# Reading a nanobody interface, mutation by mutation

The starting design is a nanobody of 118 residues, modelled against helices, loops and nearby strands of an 8-oxo-dGTP diphosphatase from Magnetococcaceae. All structures and binding changes here are computed from predicted interfaces, not measured.

Target: MSAGGAGKPLLLVSAALIEDAAGRVLLTQRKPRAHLPLCWEFPGGKVEAGETPEAALMREMREEVGIEIADLKPWRFVSHDYATFHLLMPLFSCRIASGEPQALDVHAVAWFERDQLRALDWPPADEPLLEALLAQ

Starting design: QVQLVESGGGLVQPGGSLRLSCVASGFTLGGGRVNWFRQAPGKEREFVAGVYSTGNFTYYADSVKGRFTVSRDDAKNTVYLQMNSLKPEDTGVYYCKRFSEEDDRFLWGQGTQVTVSS

The two are predicted to dock like this:
């Protein structure tokens, strides 16, 4: 049985691994009053009814960050059990097709060098993806 | 009342060794990441080393690679930092850090002082 009573909801989130030519990684920062406040994370968002994970990710990148992405390739996924929901999150490697990242509906957006990543506050769910990335 | 408590700091000569402990109480460390940071006087905290989950996935800042080793003991709910070949620039207060899902925030210990002095 789920730890959350009669049924803990499953939340499907699509996320993007975006790197620039210098190997920096694009991350977004969660808002101060959100769950996991001010954490830096792989950019993404919830998959809504009727969307594929890829379509949701493309939509979220336009809405939150102001970019078009292309060449989405499944890379890894994580399953993580939060107190009130279970997260399933595919991470797609992809590239920016157009636009410059802007913080349109996130607290901040920035490029990070790989040696900066471990010092950031990460959501627990993203940590295995971070370490898989850095092990390459 | 969840908390992290560091211990094992002290005064040591250059080239010496210390072993720090980070004990979790009020929760099980489980599969989450535990990181060590340090703060020298007048400087910002900097990442030192970490261990991910129940796996033996460990990682280090360049300044400590080859000298420091992080490990964990699940039976004791503890993460260790073995510090060898200590240098004066390793002096500082050492903290462990872990996410608390109960409180939806990161926990920091109170720190343990390491002083490397000739």
């Amino acid at each position: 049985m789920s730890a959350g009573g009669a049924g803990k909801p499953l939340l499907l989130v699509s996320a993007a691994l975006i790197e620039d030519a210098a190997g920096r990684v694009l991350l977004t920062q969660r808002k101060p009053r959100a769950h996991l406040p001010l954490c830096w994370e792989f950019p993404g968002g919830k998959v809504e009814a009727g969307e594929t994970p890829e379509a949701a990710l493309m939509r979220e990148m336009r809405e939150e960050v102001g970019i078009e992405i292309a060449d989405l390739k499944p890379w890894r996924f994580v399953s993580h059990d939060y107190a009130t929901f279970h997260l399933l999150m595919p991470l797609f490697s992809c590239r920016i097709a157009s636009g410059e990242p802007q913080a349109l509906d996130v607290h901040a957006v920035a490029w990070f060098e790989r040696d900066q990543l471990r010092a950031l506050d990460w959501p627990p769910a993203d940590e295995p993806l971070l370490e898989a990335l850095l092990a390459q | 009342q969840v908390q992290l408590v560091e211990s094992g700091g002290g005064l040591v000569q250059p080239g010496g060794s210390l072993r720090l402990s980070c004990v979790a109480s009020g929760f099980t460390l489980g599969g989450g990441r535990v990181n060590w940071f340090r703060q020298a006087p007048g400087k910002e905290r900097e990442f030192v080393a970490g261990v991910y989950s129940t796996g033996n996935f460990t990682y280090y800042a360049d300044s400590v690679k080859g000298r420091f080793t992080v490990s964990r003991d699940d039976a004791k709910n503890t993460v260790y930092l073995q510090m060898n070949s200590l240098k004066p620039e390793d002096t500082g207060v050492y903290y462990c850090k872990r996410f608390s899902e109960e409180d939806d925030r990161f926990l920091w210990g109170q720190g343990t002082q390491v002083t490397v002095s000739s």

Numbering is sequential along each chain, with no antibody scheme applied. The binder's Arg33 in CDR1 forms a salt bridge with target Glu131, lies against Glu127 and hydrogen bonds to the backbone of Arg118. Tyr52, Phe57 and Tyr59 in CDR2 gather around the same Glu131, while framework residues Phe37 and Phe47 rest on target Ala119 and Arg118.

In CDR3, Lys97 pairs with target Asp121, and Phe99 and Phe106 supply aromatic contacts. The binder's Glu101 and Asp104 hydrogen bond to target His80 and the backbone of target Leu36, respectively. Every mutation below is in the binder.

## Gly31→Asn/Tyr52→Ser/Glu101→Asp

Does Gly31→Asn/Tyr52→Ser/Glu101→Asp make the association less stable?

Result: No, predicted stability is about the same. Position 31 in CDR1 has no lasting contact either way. Ser52 only grazes target Glu131, where tyrosine covered Glu127, Pro128 and Glu131, and Asp101 loses the hydrogen bond to target His80.

The binder's Phe37, Phe47 and Tyr59 also lose contacts, but its Asp104 gains target Tyr82 and Ala83, which may compensate. The starting design is kept.

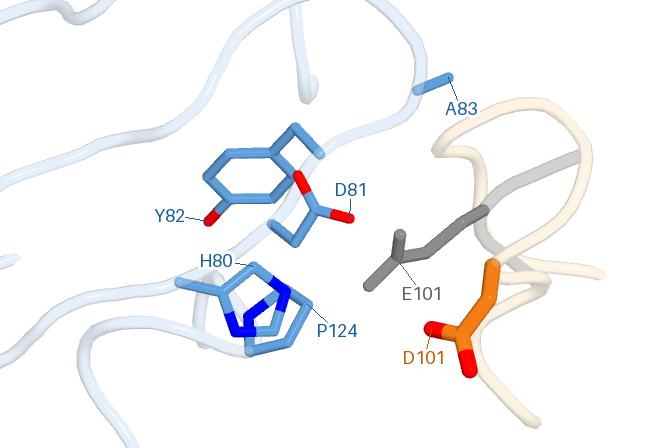
Glu101→Asp near target His80, Tyr82 and Ala83, with the old side chain gray, the new one orange and target residues blue. Only one of the repeated predictions is pictured each time, with dashes for its possible hydrogen bonds; the text goes by what most predictions agree on, which may be fewer bonds.

## Arg33→Asn/Asn35→Trp/Phe106→His

Would you expect Arg33→Asn/Asn35→Trp/Phe106→His to help this binder engage the target?

Result: No, it is predicted to hinder engagement. Asparagine cannot reproduce Arg33's salt bridge to target Glu131, and histidine is more polar than the Phe106 that lay against target Cys39 and Asp121. Tryptophan adds bulk in CDR1, where Asn35 just brushed target Arg118. The design cannot be placed reliably, so these causes remain guesses, and the start stands.

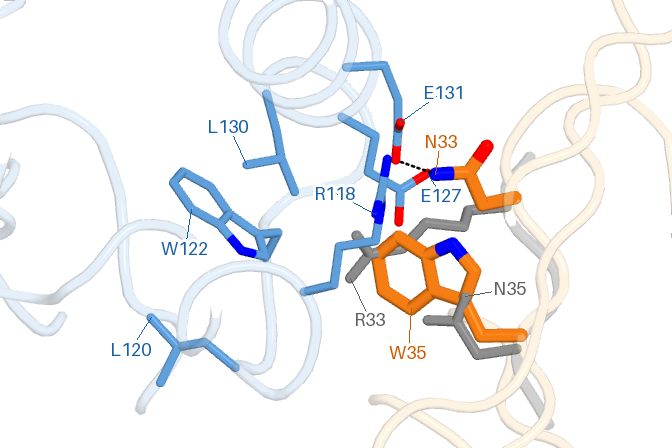
Arg33→Asn/Asn35→Trp near target Arg118, Glu127 and Glu131.

## Arg33→Lys/Tyr59→Asn/Lys97→His

Tighter or looser binding after Arg33→Lys/Tyr59→Asn/Lys97→His?

Result: Much looser, by prediction, with no dependable bound structure. Lys33 keeps the charge but lacks arginine's broad hydrogen-bonding group. Asn59 removes a ring from target Arg118 and Glu131, and a mostly neutral His97 is unlikely to hold the salt bridge to target Asp121. Any of these could matter, and none is kept.

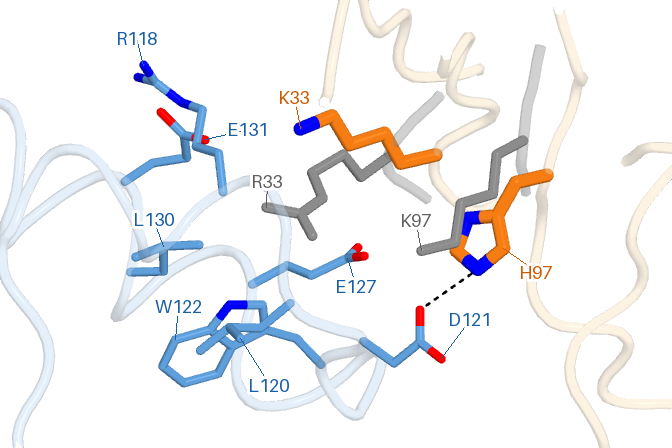
Arg33→Lys/Lys97→His near target Arg118, Asp121, Glu127 and Glu131.

## Phe57→Lys/Tyr59→His/Phe99→Tyr

With Phe57→Lys/Tyr59→His/Phe99→Tyr, does the binder become less sticky toward the target?

Result: No, it is predicted to become stickier. Lys57 gives up phenylalanine's contact with target Glu131. His59 hydrogen bonds to that glutamate but no longer leans on target Arg118. Tyr99 keeps a ring against target Leu36 and Pro124 while adding a hydroxyl.

The binder's Arg33 loses its backbone hydrogen bond to target Arg118 and sits near that residue's like charge. No single mutation can take the credit, but all three carry forward in the best design so far.

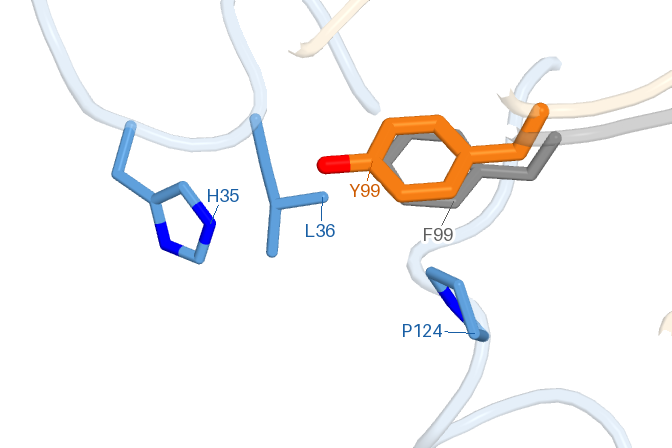
Phe99→Tyr beside target His35, Leu36 and Pro124.

## His59→Lys/Asp104→Ala/Phe106→Leu

How does His59→Lys/Asp104→Ala/Phe106→Leu alter the way the binder recognises the target?

Result: Predicted recognition worsens greatly. Lys59 replaces a ring that hydrogen bonded to target Glu131. Ala104 has no side-chain oxygen for the backbone of target Leu36, and Leu106 offers no flat face to target Cys39 and Asp121. These are plausible costs, though the new arrangement is uncertain. The mutations are dropped.

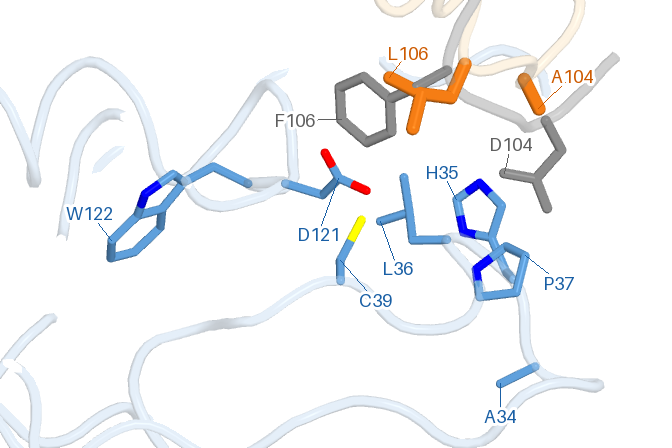
Asp104→Ala/Phe106→Leu, laid onto the earlier design's pose, near target His35, Leu36, Cys39 and Asp121.

## Glu101→Phe

Does Glu101→Phe make the association less stable?

Result: Yes, the modelled association is far less stable. In the best design so far, this CDR3 glutamate only skims target Tyr82 and Ala83. A ring might seem a good partner for them, yet the binder finds no convincing position. Such light contacts do not explain so large a loss. Glu101 stays.

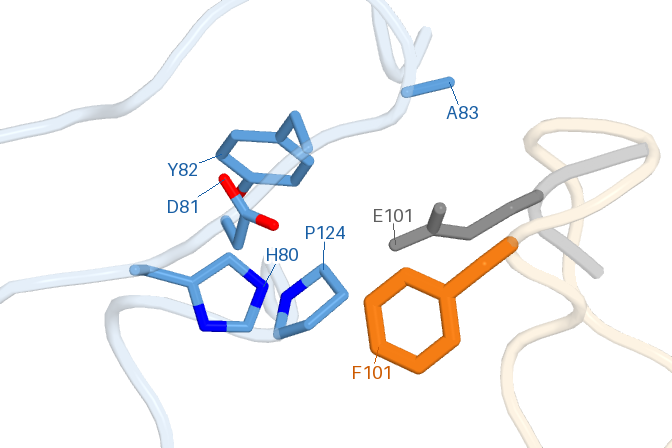
Glu101→Phe near target His80, Tyr82 and Ala83.

## Glu101→Asp

Would you expect Glu101→Asp alone to help the binder engage?

Result: No, it is expected to hinder engagement. The shorter acid settles against target Ala83, which glutamate hardly reached, and the binder's Tyr99 gains a hydrogen bond to target His35. Those gains do not account for the decline. Since the charge is unchanged, side-chain length or loop shape may matter, and glutamate is retained.

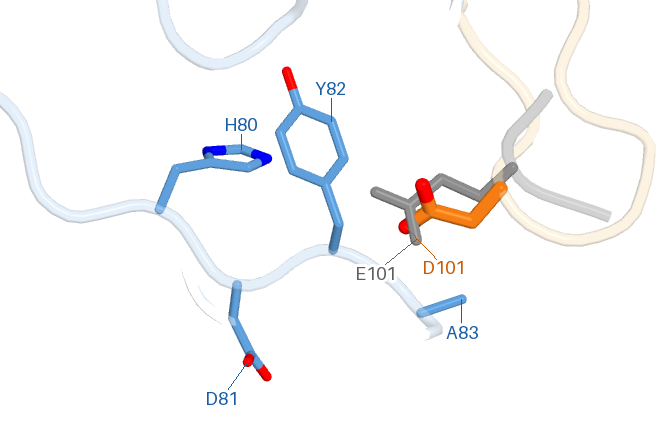
Glu101→Asp beside target His80, Asp81, Tyr82 and Ala83.

## His59→Tyr

Tighter or looser binding after His59→Tyr?

Result: Much tighter, the prediction says. Back at this CDR2 position, tyrosine rests against target Glu131 without histidine's hydrogen bond, and the binder's Arg33 stops lying against target Glu127. The contacts alone do not explain the gain, though the larger ring may fill the site better.

This becomes the best design so far, retaining Lys57 and Tyr99. It suggests that the earlier triple mutation improved despite His59.

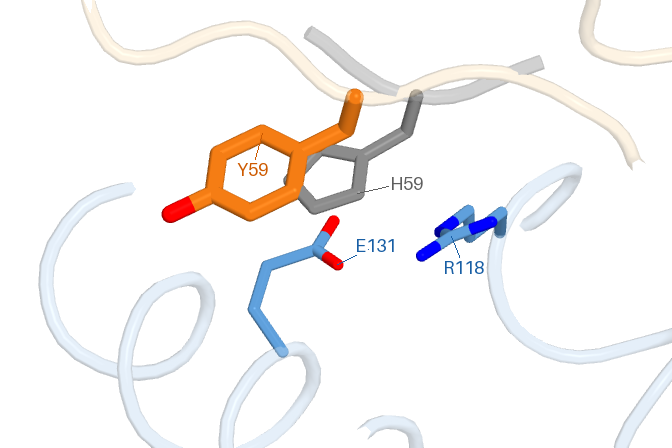
His59→Tyr beside target Arg118 and Glu131.

## Phe106→Arg

Does Phe106→Arg leave the binder less sticky?

Result: Yes, it is predicted to be far less sticky. Phe106 in CDR3 covers target Cys39 and Asp121. Arginine could in principle pair with that aspartate, but no trustworthy complex emerges. The binder's Lys97 already serves that role, so a second positive charge may crowd it while sacrificing the ring's contact. Phe106 stays.

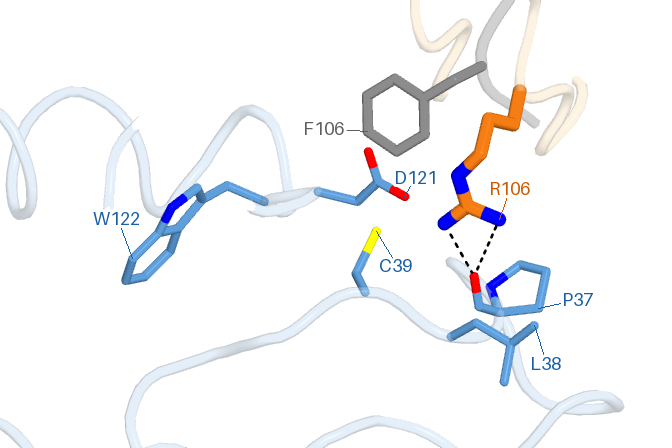
Phe106→Arg near target Cys39, Asp121 and Trp122.

## Tyr99→Phe/Glu101→Asp/Asp104→Met

How does Tyr99→Phe/Glu101→Asp/Asp104→Met, all in CDR3, alter recognition?

Result: Computed recognition worsens sharply. Phe99 keeps target Leu36 and Pro124 and adds Tyr82, while Asp101 stays at the fringe. Met104 touches target Leu36 and Tyr82 but loses aspartate's backbone hydrogen bond and its contact with target His35. The binder's Phe106 also reaches target Trp122. The extra nonpolar contact apparently cannot repay what is lost, and the design is set aside.

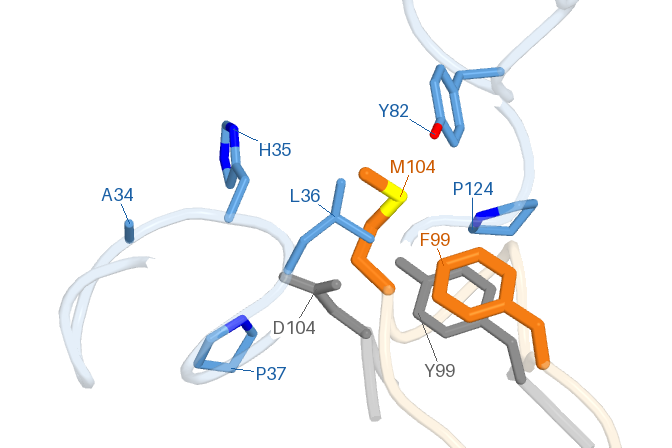
Tyr99→Phe/Asp104→Met near target His35, Leu36, Tyr82 and Pro124.

## Tyr52→Arg/Tyr99→Arg/Asp104→Leu

Does Tyr52→Arg/Tyr99→Arg/Asp104→Leu destabilise the association?

Result: Yes, predicted stability falls a long way. Tyr52 now only brushes target Glu127 and Pro128, so arginine there might find an acid. However, Arg99 brings charge to the target's nonpolar Leu36 and Pro124, and leucine cannot supply Asp104's hydrogen bond. With the binder's placement unresolved, the blame cannot be divided. None carries forward.

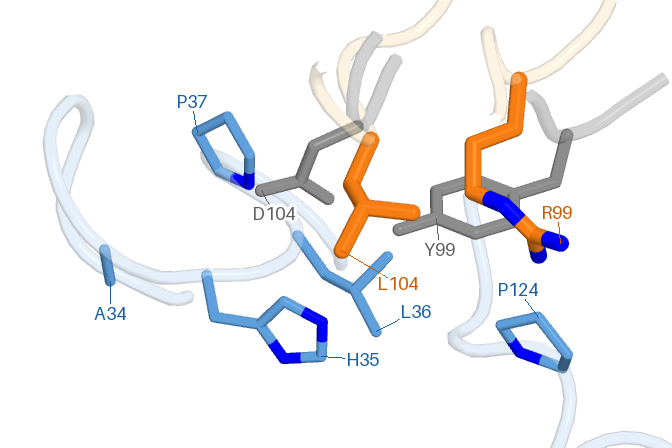
Tyr99→Arg/Asp104→Leu near target His35, Leu36 and Pro124.

## Lys97→Val/Tyr99→Ile/Asp104→Tyr

Would you expect Lys97→Val/Tyr99→Ile/Asp104→Tyr to help engagement?

Result: No, it is predicted to hinder it severely. These CDR3 mutations remove the charge that paired with target Asp121, the ring against target Leu36 and Pro124, and the carboxylate that met the Leu36 backbone. No reliable structure shows what replaces them, and the best design so far is unchanged.

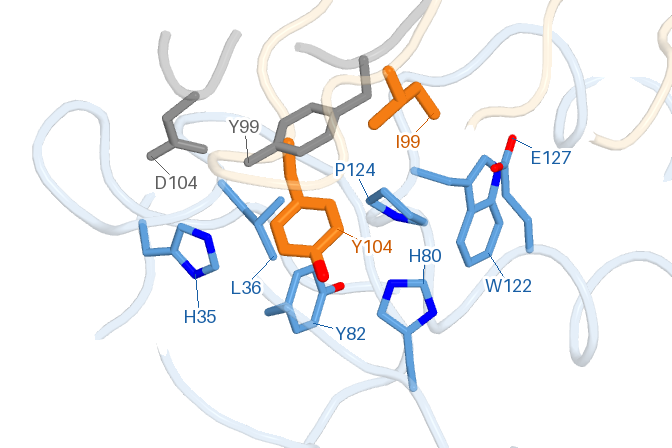
Tyr99→Ile/Asp104→Tyr, laid onto the earlier design's pose, near target His35, Leu36, Tyr82 and Pro124.

## Glu101→Val

Tighter or looser binding after Glu101→Val?

Result: Far looser in the model, with no settled binding geometry. Glutamate's faint contact with target Tyr82 and Ala83 again explains little. Valine and phenylalanine both cost a great deal here and aspartate costs less, which suggests that negative charge or polarity helps, perhaps by supporting the shape of CDR3. Glu101 remains.

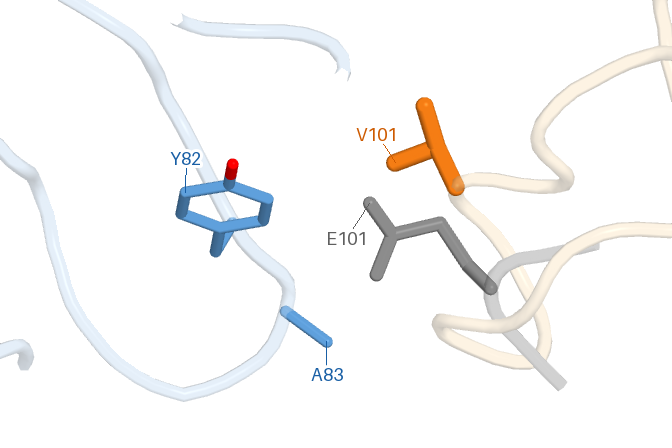
Glu101→Val beside target Tyr82 and Ala83.

## Asp104→Met

With Asp104→Met alone, does the binder become less sticky?

Result: Yes, predicted stickiness drops steeply. Aspartate lies against target His35 and hydrogen bonds to the backbone of Leu36, whereas methionine merely grazes His35. This design isolates position 104 and suggests that the target loop prefers a short hydrogen-bond acceptor to a flexible, oily chain. Asp104 is kept.

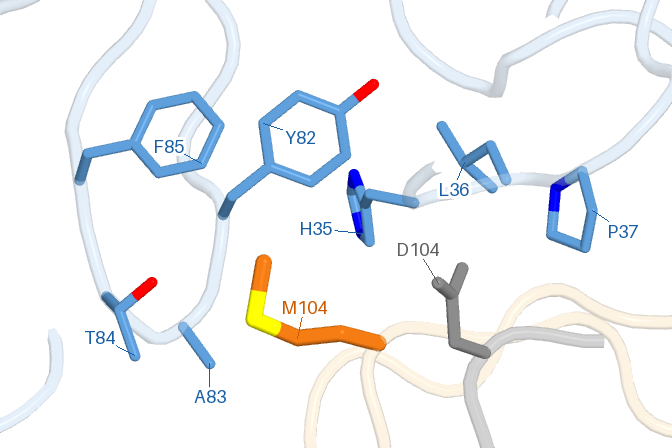
Asp104→Met near target His35, Leu36, Tyr82 and Ala83.

## Gly32→Tyr/Ser100→Asp/Asp104→Met

How does Gly32→Tyr/Ser100→Asp/Asp104→Met change recognition?

Result: Predicted recognition becomes much worse, and the binder's position is unclear. Neither Gly32 in CDR1 nor Ser100 in CDR3 had a persistent target contact, though replacing them could reshape their loops. Asp104→Met is very costly by itself and may be explanation enough. These mutations are dropped.

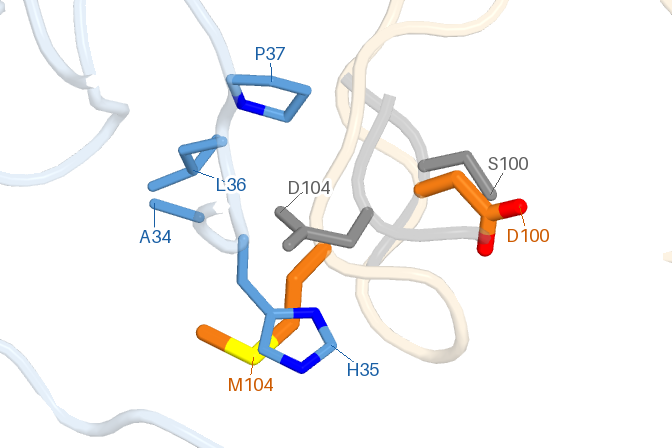
Ser100→Asp/Asp104→Met near target Ala34, His35, Leu36 and Pro37.

## What this target wants from a binder

The best design overall comes from the His59→Tyr step. It differs from the start only by Phe57→Lys/Phe99→Tyr and is predicted to bind far better, with a confidently modelled interface. Neither mutation is tested alone.

Final design: QVQLVESGGGLVQPGGSLRLSCVASGFTLGGGRVNWFRQAPGKEREFVAGVYSTGNKTYYADSVKGRFTVSRDDAKNTVYLQMNSLKPEDTGVYYCKRYSEEDDRFLWGQGTQVTVSS

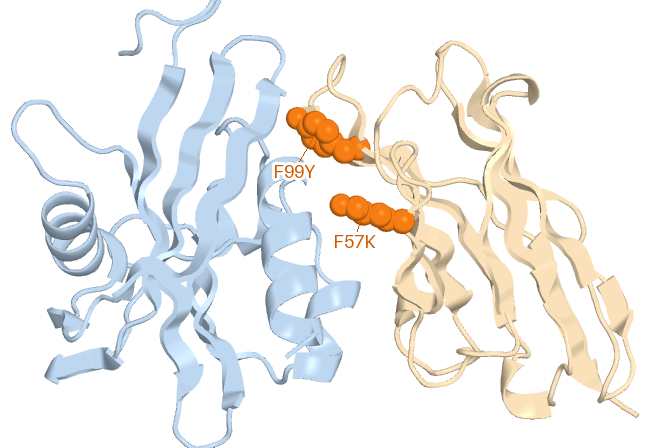
The final complex, with the target pale blue, the binder pale orange and the side chains of Phe57→Lys/Phe99→Tyr as orange spheres.

The predictions favor well-placed positive charges opposite the target's acids: binder Arg33 against Glu127 and Glu131, and binder Lys97 against Asp121. Both are changed only alongside other residues, so their individual importance is inferred.

They also favor aromatic rings around those pairs: Tyr59 on target Glu131, Tyr99 on target Leu36 and Pro124, and Phe106 on target Cys39 and Asp121. In the framework, Phe37 meets target Ala119, while Phe47 and the backbone of Tyr60 meet target Arg118. CDR3 does best with Asp104 bonded to the backbone of target Leu36, and with Glu101 despite its slight contact.

The changes to avoid, by these predictions, are histidine at binder position 59, arginine at 106, a shorter acid at 101, and hydrophobic replacements at 101 or 104. Added contacts alone are no assurance of better predicted binding.